How can a small helical protein grip a patch made largely of loops, where positively charged side chains sit among greasy ones and backbone groups offer hydrogen bonds? That is the problem posed by this site on uroporphyrin-III C-methyltransferase from Hyphomicrobium sp. GJ21.

The target sequence is: MPRKSVPVSHLRLKRAYEPAAPEDGMRILVDRLWPRGISKKKASLDEWEKEIAPSTELRQWFDHDPERWTEFQRRYRSELQDHVDILDHIRALARKQTVTLVYSAHDEKHNDAVVLKDVLMEENKSSR

The starting design, a 64-residue minibinder with three helices, is: QRYYIYQQMRIYDYLYRLLERGKKLSPEEEALYEQSEEVWDEFLDMPEEEMTEEDREYRRKYYQ

Predicted structure:
């Protein structure tokens, strides 16, 4: 079958601290560590892809500093080149159904899940 | 009295903070982390009407 792009409506972001809803579709946690204070039942996750999260060193360096956002994106994109298999797995799911990337960061605009979503939407541009 | 649960919550918080800083856990610490996580998970799902005020204080202390 011809490979097609991920529909924009199929790839969503949602904070772990917001209630799960049926319209989330498949819920994939993309943090390295479990979001504190949320039970497994309430999180209602289908997958946990902790290895797709930024390295601990990169996360600590970024420390949610808006002045580091541009460089964070560059470094995280570089790290993601080592996880094409996980990227392709998520893309395959998102081609078929809604996938919500679940994350715990307070800043909804400058976080790693935003970068990951952008990279996932670039699926036909693989690391080359 | 829920002294075992509260001990497990303290263990989980300590080990979680080590992982946040990028520390590697020993095999013994990994086992404790998994055990304490399960206790914490069950505690988080406790119905509110079953919680004592002390339970709520511990939840607030470690719920960050």

All structures and binding effects here are computed, and none is measured. Each mutant is built on the running best and compared with it.

True or false: would W40Y with Y63T favor binding? The binder's Trp40, in its second helix, grazes target Gly37, and its Tyr63, in the third, rests on that same glycine.

True, by prediction, and this mutant becomes the running best. Tyr40 hydrogen-bonds to the glycine's backbone, Thr63 keeps the packing, and binder Arg17 settles against target Arg36. The new hydrogen bond is a plausible cause, though neither change is tested alone.

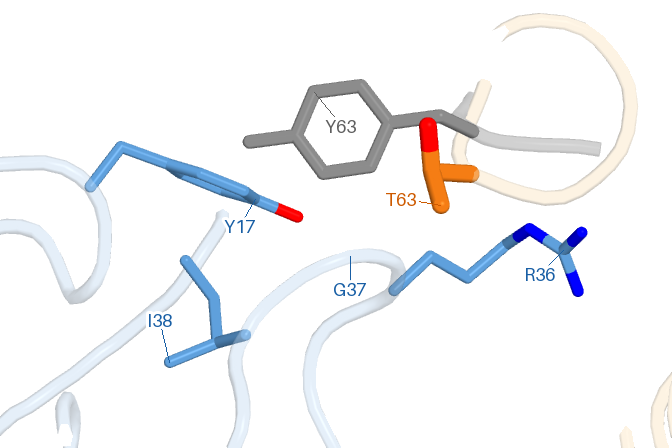
Y63T is shown with the old side chain in gray, the new one in orange, and target Tyr17, Arg36, Gly37 and Ile38 in blue. The close-ups each come from a single predicted structure, whose polar contacts are dashed; the description keeps to bonds found in a majority of the models.

What does E20D do to affinity? Glu20, in the binder's first helix, lies against target Leu33 and hydrogen-bonds through its own backbone to target Arg59.

Predicted affinity is about the same, so the running best stands. Asp20 keeps both contacts, adding a salt bridge to target Arg59 and a backbone hydrogen bond to target Gln60. Binder Arg17 loses its packing on target Arg36, which may offset the gains.

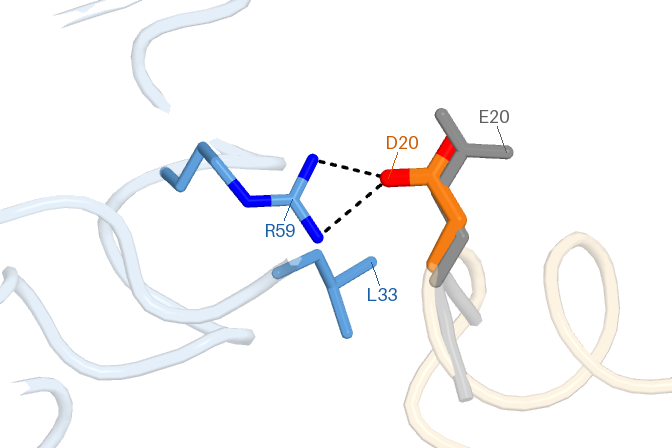
E20D is shown with target Leu33 and Arg59.

Does R21Y with E37L make the binder hold on better? Arg21, in its first helix, brushes target Thr56 and Gln60, while Glu37, in its second, brushes target Lys40.

No, it is predicted to bind far worse. Tyr21 only grazes target Gln60, Leu37 finds no lasting partner, and binder Arg17 slips off target Arg36. Removing an acid near a lysine may hurt, but such light contacts hardly explain so large a drop.

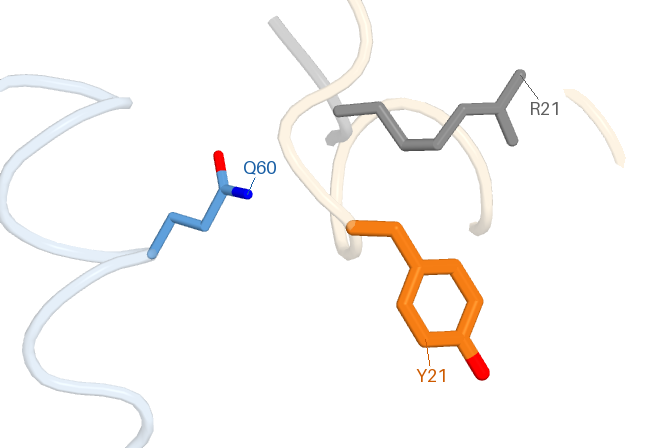
R21Y is shown beside target Gln60.

Would E20Q with D45T favor binding? Binder Glu20 meets target Leu33 and Arg59, while Asp45, in the binder's second helix, hydrogen-bonds to target Ser39 and leans on target Lys41.

No, the pair is expected to disfavor it. Gln20 keeps its contacts and adds a backbone hydrogen bond to target Gln60, but Thr45 scarcely reaches target Ser39, and binder Arg17 loses its packing. The lost aspartate contacts are the likelier cause.

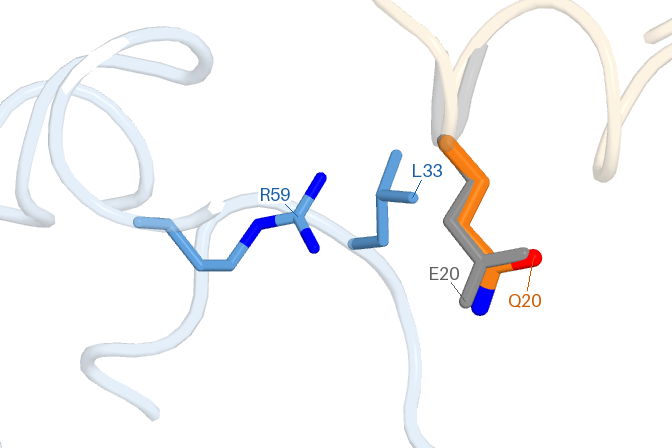
E20Q appears with target Leu33 and Arg59.

What do Y16L and E20N together do to affinity? Tyr16, in the binder's first helix, lies across target Leu33, Trp34 and Arg36 and hydrogen-bonds to the Trp34 backbone. Binder Glu20 meets target Leu33 and Arg59.

They lower predicted affinity sharply. Leu16 reaches only target Leu33, while Asn20 keeps its contacts and adds a hydrogen bond to target Arg59. Target Arg36 trades contacts with binder Arg17 and Tyr62 for one with binder Lys61, and binder Tyr40 presses on target Gly37. Leucine has neither the broad ring nor the hydroxyl of tyrosine, which may account for much of the loss.

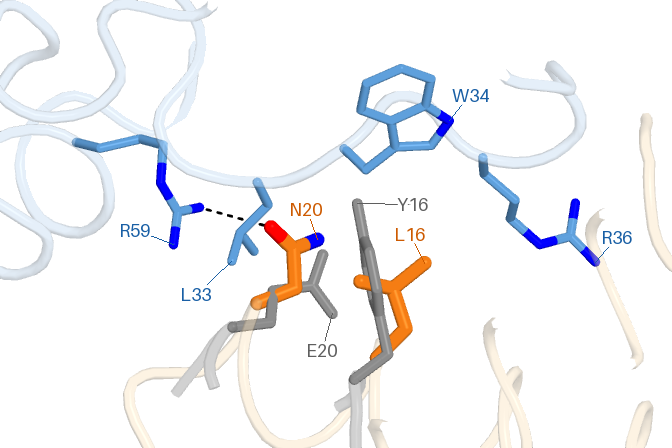
E20N and Y16L are shown with target Leu33, Trp34, Arg36 and Arg59.

Does R17K improve binding? Binder Arg17 rests against target Arg36, bringing two positive charges close together.

No, computed binding stays about the same. Lys17 has no stable target contact, and binder Asp45 stops leaning on target Lys41. Relief from repulsion may roughly balance the lost packing.

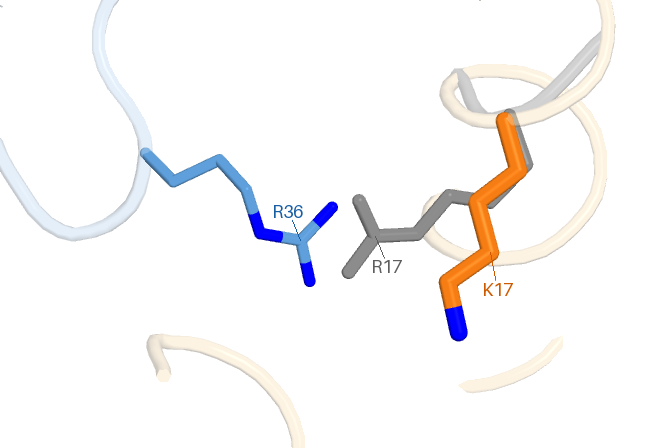
R17K is shown beside target Arg36.

True or false: would D41W favor binding? Asp41, in the binder's second helix, sits against target Ser39 and Lys40 and hydrogen-bonds to that lysine's backbone.

True, predicted binding improves, and D41W joins W40Y and Y63T in the running best. Trp41 gives up the hydrogen bond but nestles against target Trp34, Lys40 and Trp48. Binder Glu37 now touches target Trp48, and binder Asp45 bonds to the backbone of target Lys41. The large ring probably helps by covering aromatic surface that aspartate cannot reach.

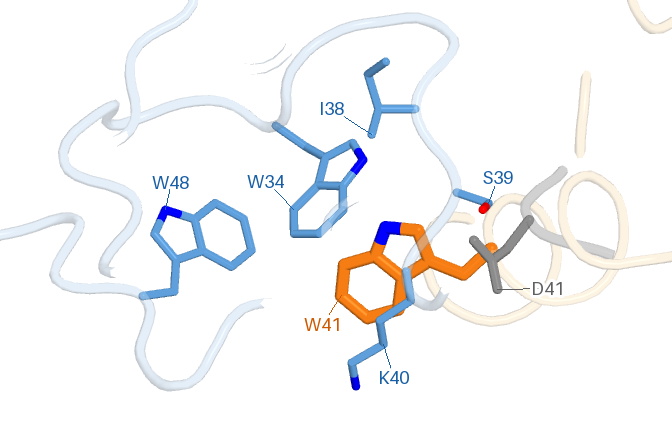
D41W is shown among target Trp34, Ile38, Ser39, Lys40 and Trp48.

What happens to affinity with Y12Q and K23E? Tyr12, in the binder's first helix, grazes target Trp34, and Lys23, in a binder loop, has no regular partner on the target.

Modelled affinity falls. Gln12 hydrogen-bonds to target Arg36 and Glu23 stays clear, but binder Tyr16 loses its packing on target Trp34, and binder Asp45 loses its bond to target Lys41. The ring of binder Tyr12 may support the neighboring contacts.

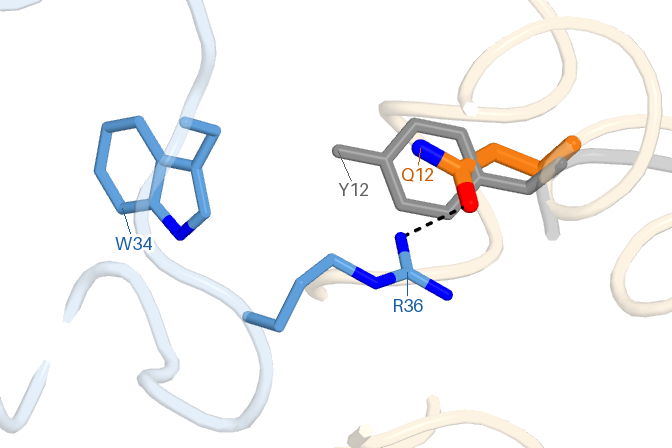
Y12Q is shown with target Trp34 and Arg36.

Does L19T with D45P strengthen binding? Leu19, in the binder's first helix, touches target Leu33, and binder Asp45 hydrogen-bonds to target Ser39 and the backbone of target Lys41.

No, predicted binding is far worse, and the mutant cannot be placed reliably on the target. Proline may disturb the helix as well as remove those bonds, and threonine offers less greasy surface than leucine. Either could contribute.

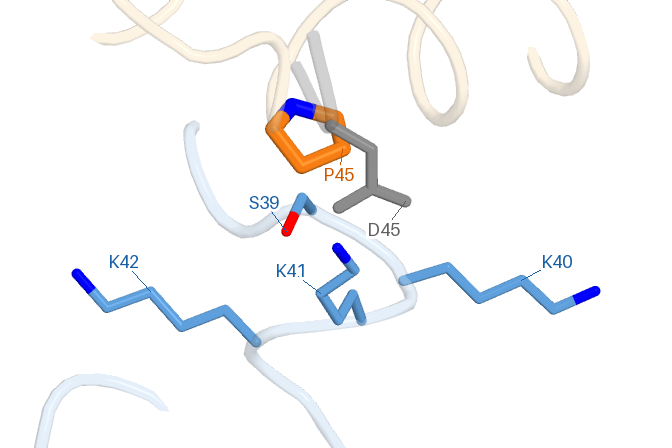
D45P is laid onto the earlier design's pose, beside target Ser39, Lys40, Lys41 and Lys42.

Would P27K favor binding? Pro27, at the start of the binder's second helix, makes no lasting contact with the target.

No, binding is expected to be essentially unaffected. Lys27 makes none either, probably because this position lies too far from the interface.

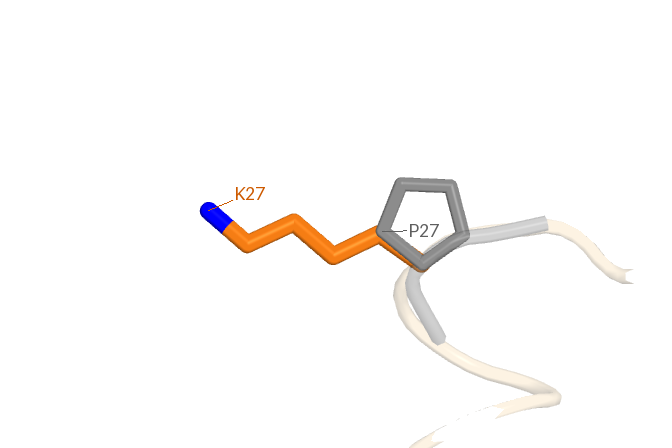
P27K is shown with no target residue near enough to draw.

What does E20I with L44P do to affinity? Binder Glu20 meets target Leu33 and Arg59, while Leu44, in the binder's second helix, fits against target Gly37, Ile38 and Ser39.

Computed affinity drops steeply. Ile20 preserves the old contacts, but Pro44 loses hold of the target loop. Binder Tyr16 and Thr63 also lose their packing on target Trp34 and Gly37, respectively. The proline is the likelier culprit, since it removes a fitted side chain and tends to break helices.

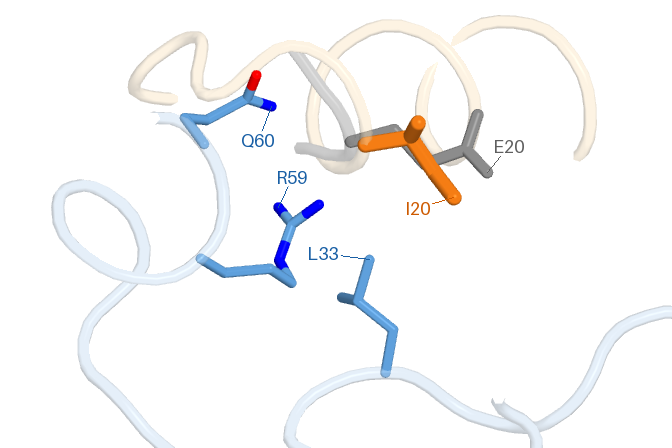
E20I is shown with target Leu33, Arg59 and Gln60.

Does Y12Q alone make the binder hold on better? In the running best, Tyr12 only skims target Trp34.

No, it is predicted to bind worse. Gln12 again bonds to target Arg36, binder Tyr40 gains packing there, and binder Thr63 swaps its packing on target Gly37 for a bond between backbones. Binder Glu37 and Asp45 lose their packing on target Trp48 and Lys41, respectively. A new hydrogen bond apparently cannot repay the loss of the ring and the shifts that follow.

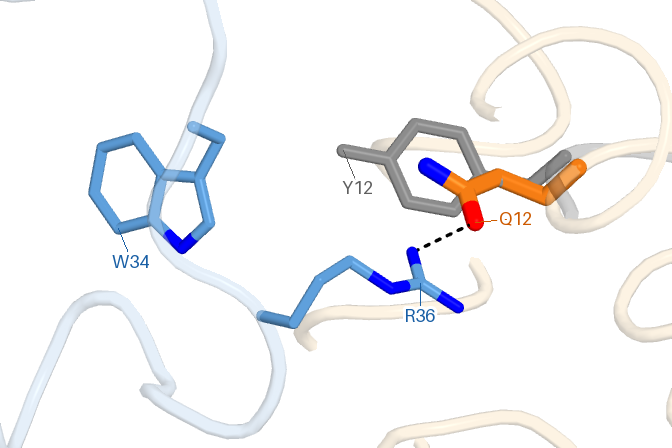
Y12Q appears beside target Trp34 and Arg36.

True or false: would Y16Q with W41E favor binding? Binder Tyr16 covers target Leu33, Trp34 and Arg36, and binder Trp41 covers target Trp34, Lys40 and Trp48.

False, the prediction strongly disfavors this pair and yields no trustworthy arrangement of the complex. Exchanging both rings for polar side chains probably strips away much of the nonpolar contact around target Trp34.

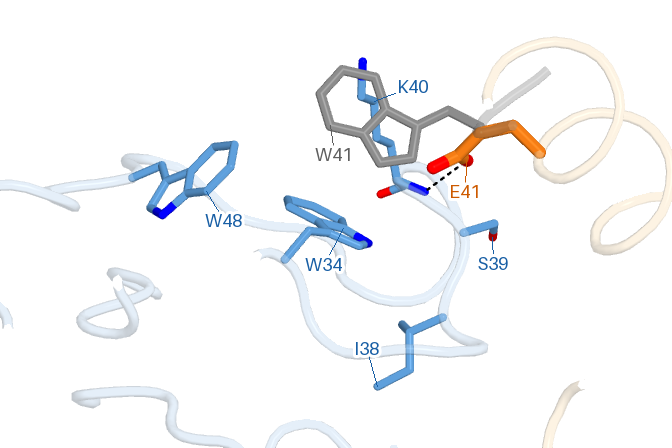
W41E is shown among target Trp34, Ile38, Ser39, Lys40 and Trp48.

How does affinity respond to E20N with E37D? Binder Glu20 meets target Leu33 and Arg59, and binder Glu37 lies against target Trp48.

Predicted affinity falls a long way, and the binder's placement becomes uncertain. Shorter side chains may reach their partners less well, but the equally short Asp20 is tolerated, so length alone is no full explanation.

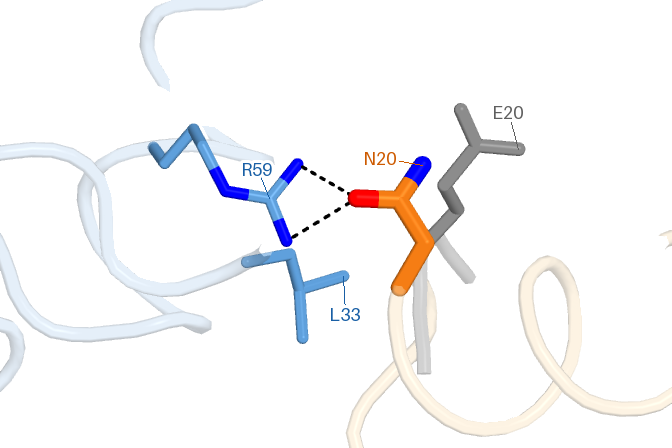
E20N is shown with target Leu33 and Arg59.

Does K23E alone improve binding? The binder's loop residue Lys23 has no persistent contact with the target.

No, modelled binding stays about the same, and Glu23 also remains unengaged. Together with the result for Y12Q alone, this points to Y12Q as the harmful member of their pair.

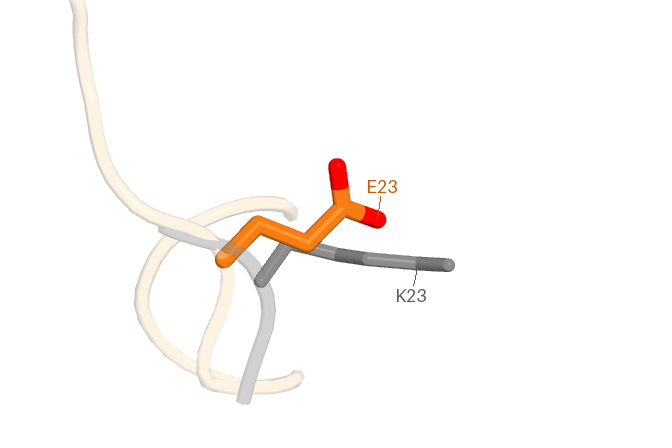
K23E is shown with no target residue close enough to draw.

Would E30Q favor binding? Glu30, in the binder's second helix, has no regular target partner.

No, the prediction is essentially unchanged. Gln30 has no partner either, suggesting that this charge matters little to the interface.

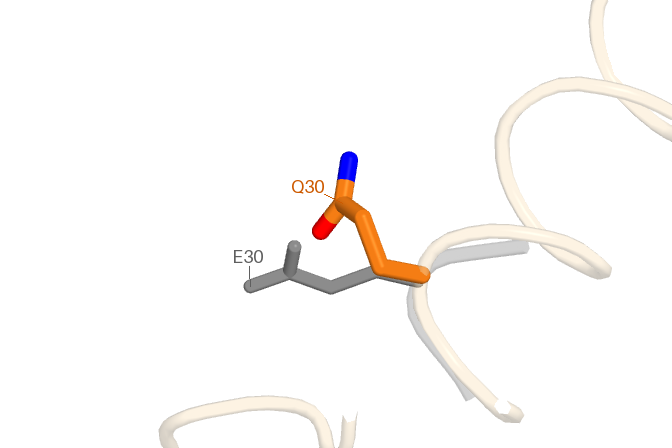
E30Q is shown with no target residue within drawing range.

What do R17I and L44I do to affinity? Binder Arg17 sits near the like charge of target Arg36, and binder Leu44 fits against target Gly37, Ile38 and Ser39.

They lower computed affinity greatly. Ile17 makes no lasting contact, while Ile44 keeps the same partners. Binder Asp45 gains packing on target Ser39, and binder Glu37 leaves target Trp48. These contacts do not explain the size of the loss, though isoleucine's branching near the backbone may suit these helices poorly.

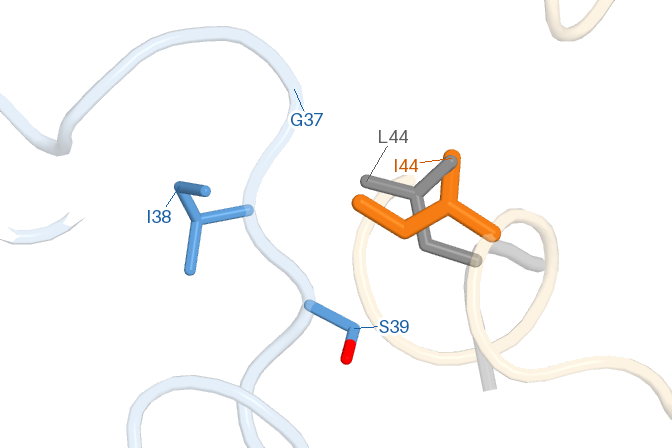
L44I is shown against target Gly37, Ile38 and Ser39.

Does L44M tighten binding? Binder Leu44 rests on the target loop at Gly37, Ile38 and Ser39.

No, binding is predicted to weaken. Met44 touches target Gly37 and Ser39 but misses Ile38, and binder Tyr62 loses its backbone hydrogen bond to target Arg36. Leucine's forked tip probably fits here better than a slender, flexible chain.

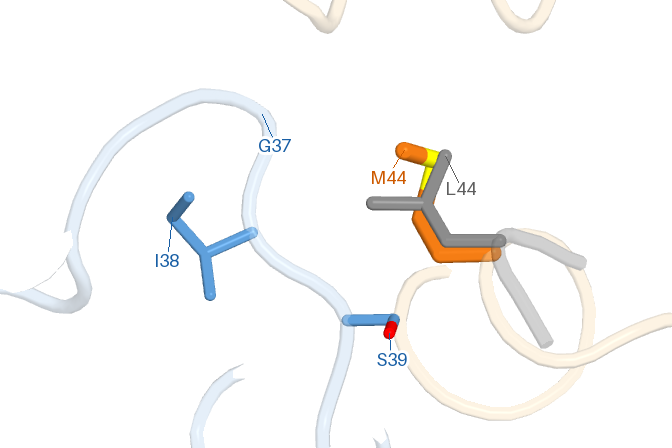
L44M is shown against target Gly37, Ile38 and Ser39.

True or false: would E37F with D45Y favor binding? Binder Glu37 touches target Trp48, and binder Asp45 hydrogen-bonds to target Ser39 and the backbone of target Lys41.

False, predicted binding is far poorer, with no dependable placement on the target. A bulky tyrosine probably cannot reproduce aspartate's close polar contacts, although the phenylalanine may share the blame.

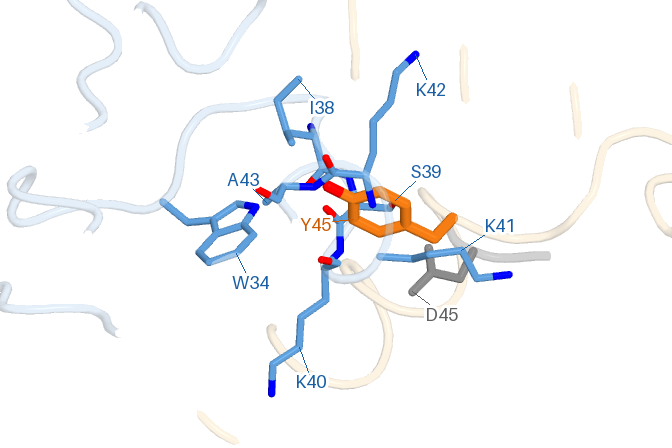
D45Y is laid onto the earlier design's pose, near target residues including Ser39, Lys40, Lys41 and Lys42.

The best design overall carries W40Y, D41W and Y63T. It is predicted to bind far better than the start, with a confidently modelled interface.

Its sequence is: QRYYIYQQMRIYDYLYRLLERGKKLSPEEEALYEQSEEVYWEFLDMPEEEMTEEDREYRRKYTQ

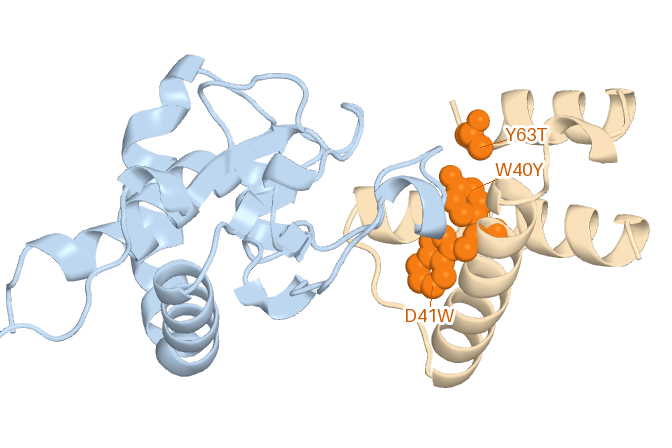
The final complex is shown with the target in pale blue, the binder in pale orange, and side chains that differ from the start as orange spheres.

What, then, does this target want from a binder? The predictions favor aromatic rings around target Trp34: binder Trp41, which also reaches target Trp48, binder Tyr16, and even the lightly touching Tyr12. They favor leucine at binder position 44, against target Gly37 to Ser39, and the pairing of binder Tyr40 and Thr63 beside target Gly37. The favored design also keeps binder Asp45 bonded to target Ser39 and Lys41, binder Asp13 in a salt bridge with target Arg36, and binder Leu19 and Glu20 on target Leu33, with aspartate serving about as well at position 20.

The predictions argue against glutamine at binder position 12 and methionine at 44. On the weaker evidence of paired changes, they also discourage prolines in the contacting stretch of the second helix and replacing binder Tyr16, Glu37 or Asp45. The changes at binder positions 23, 27 and 30, away from the interface, make little predicted difference, and an added hydrogen bond is no guarantee of a gain when packing is lost elsewhere.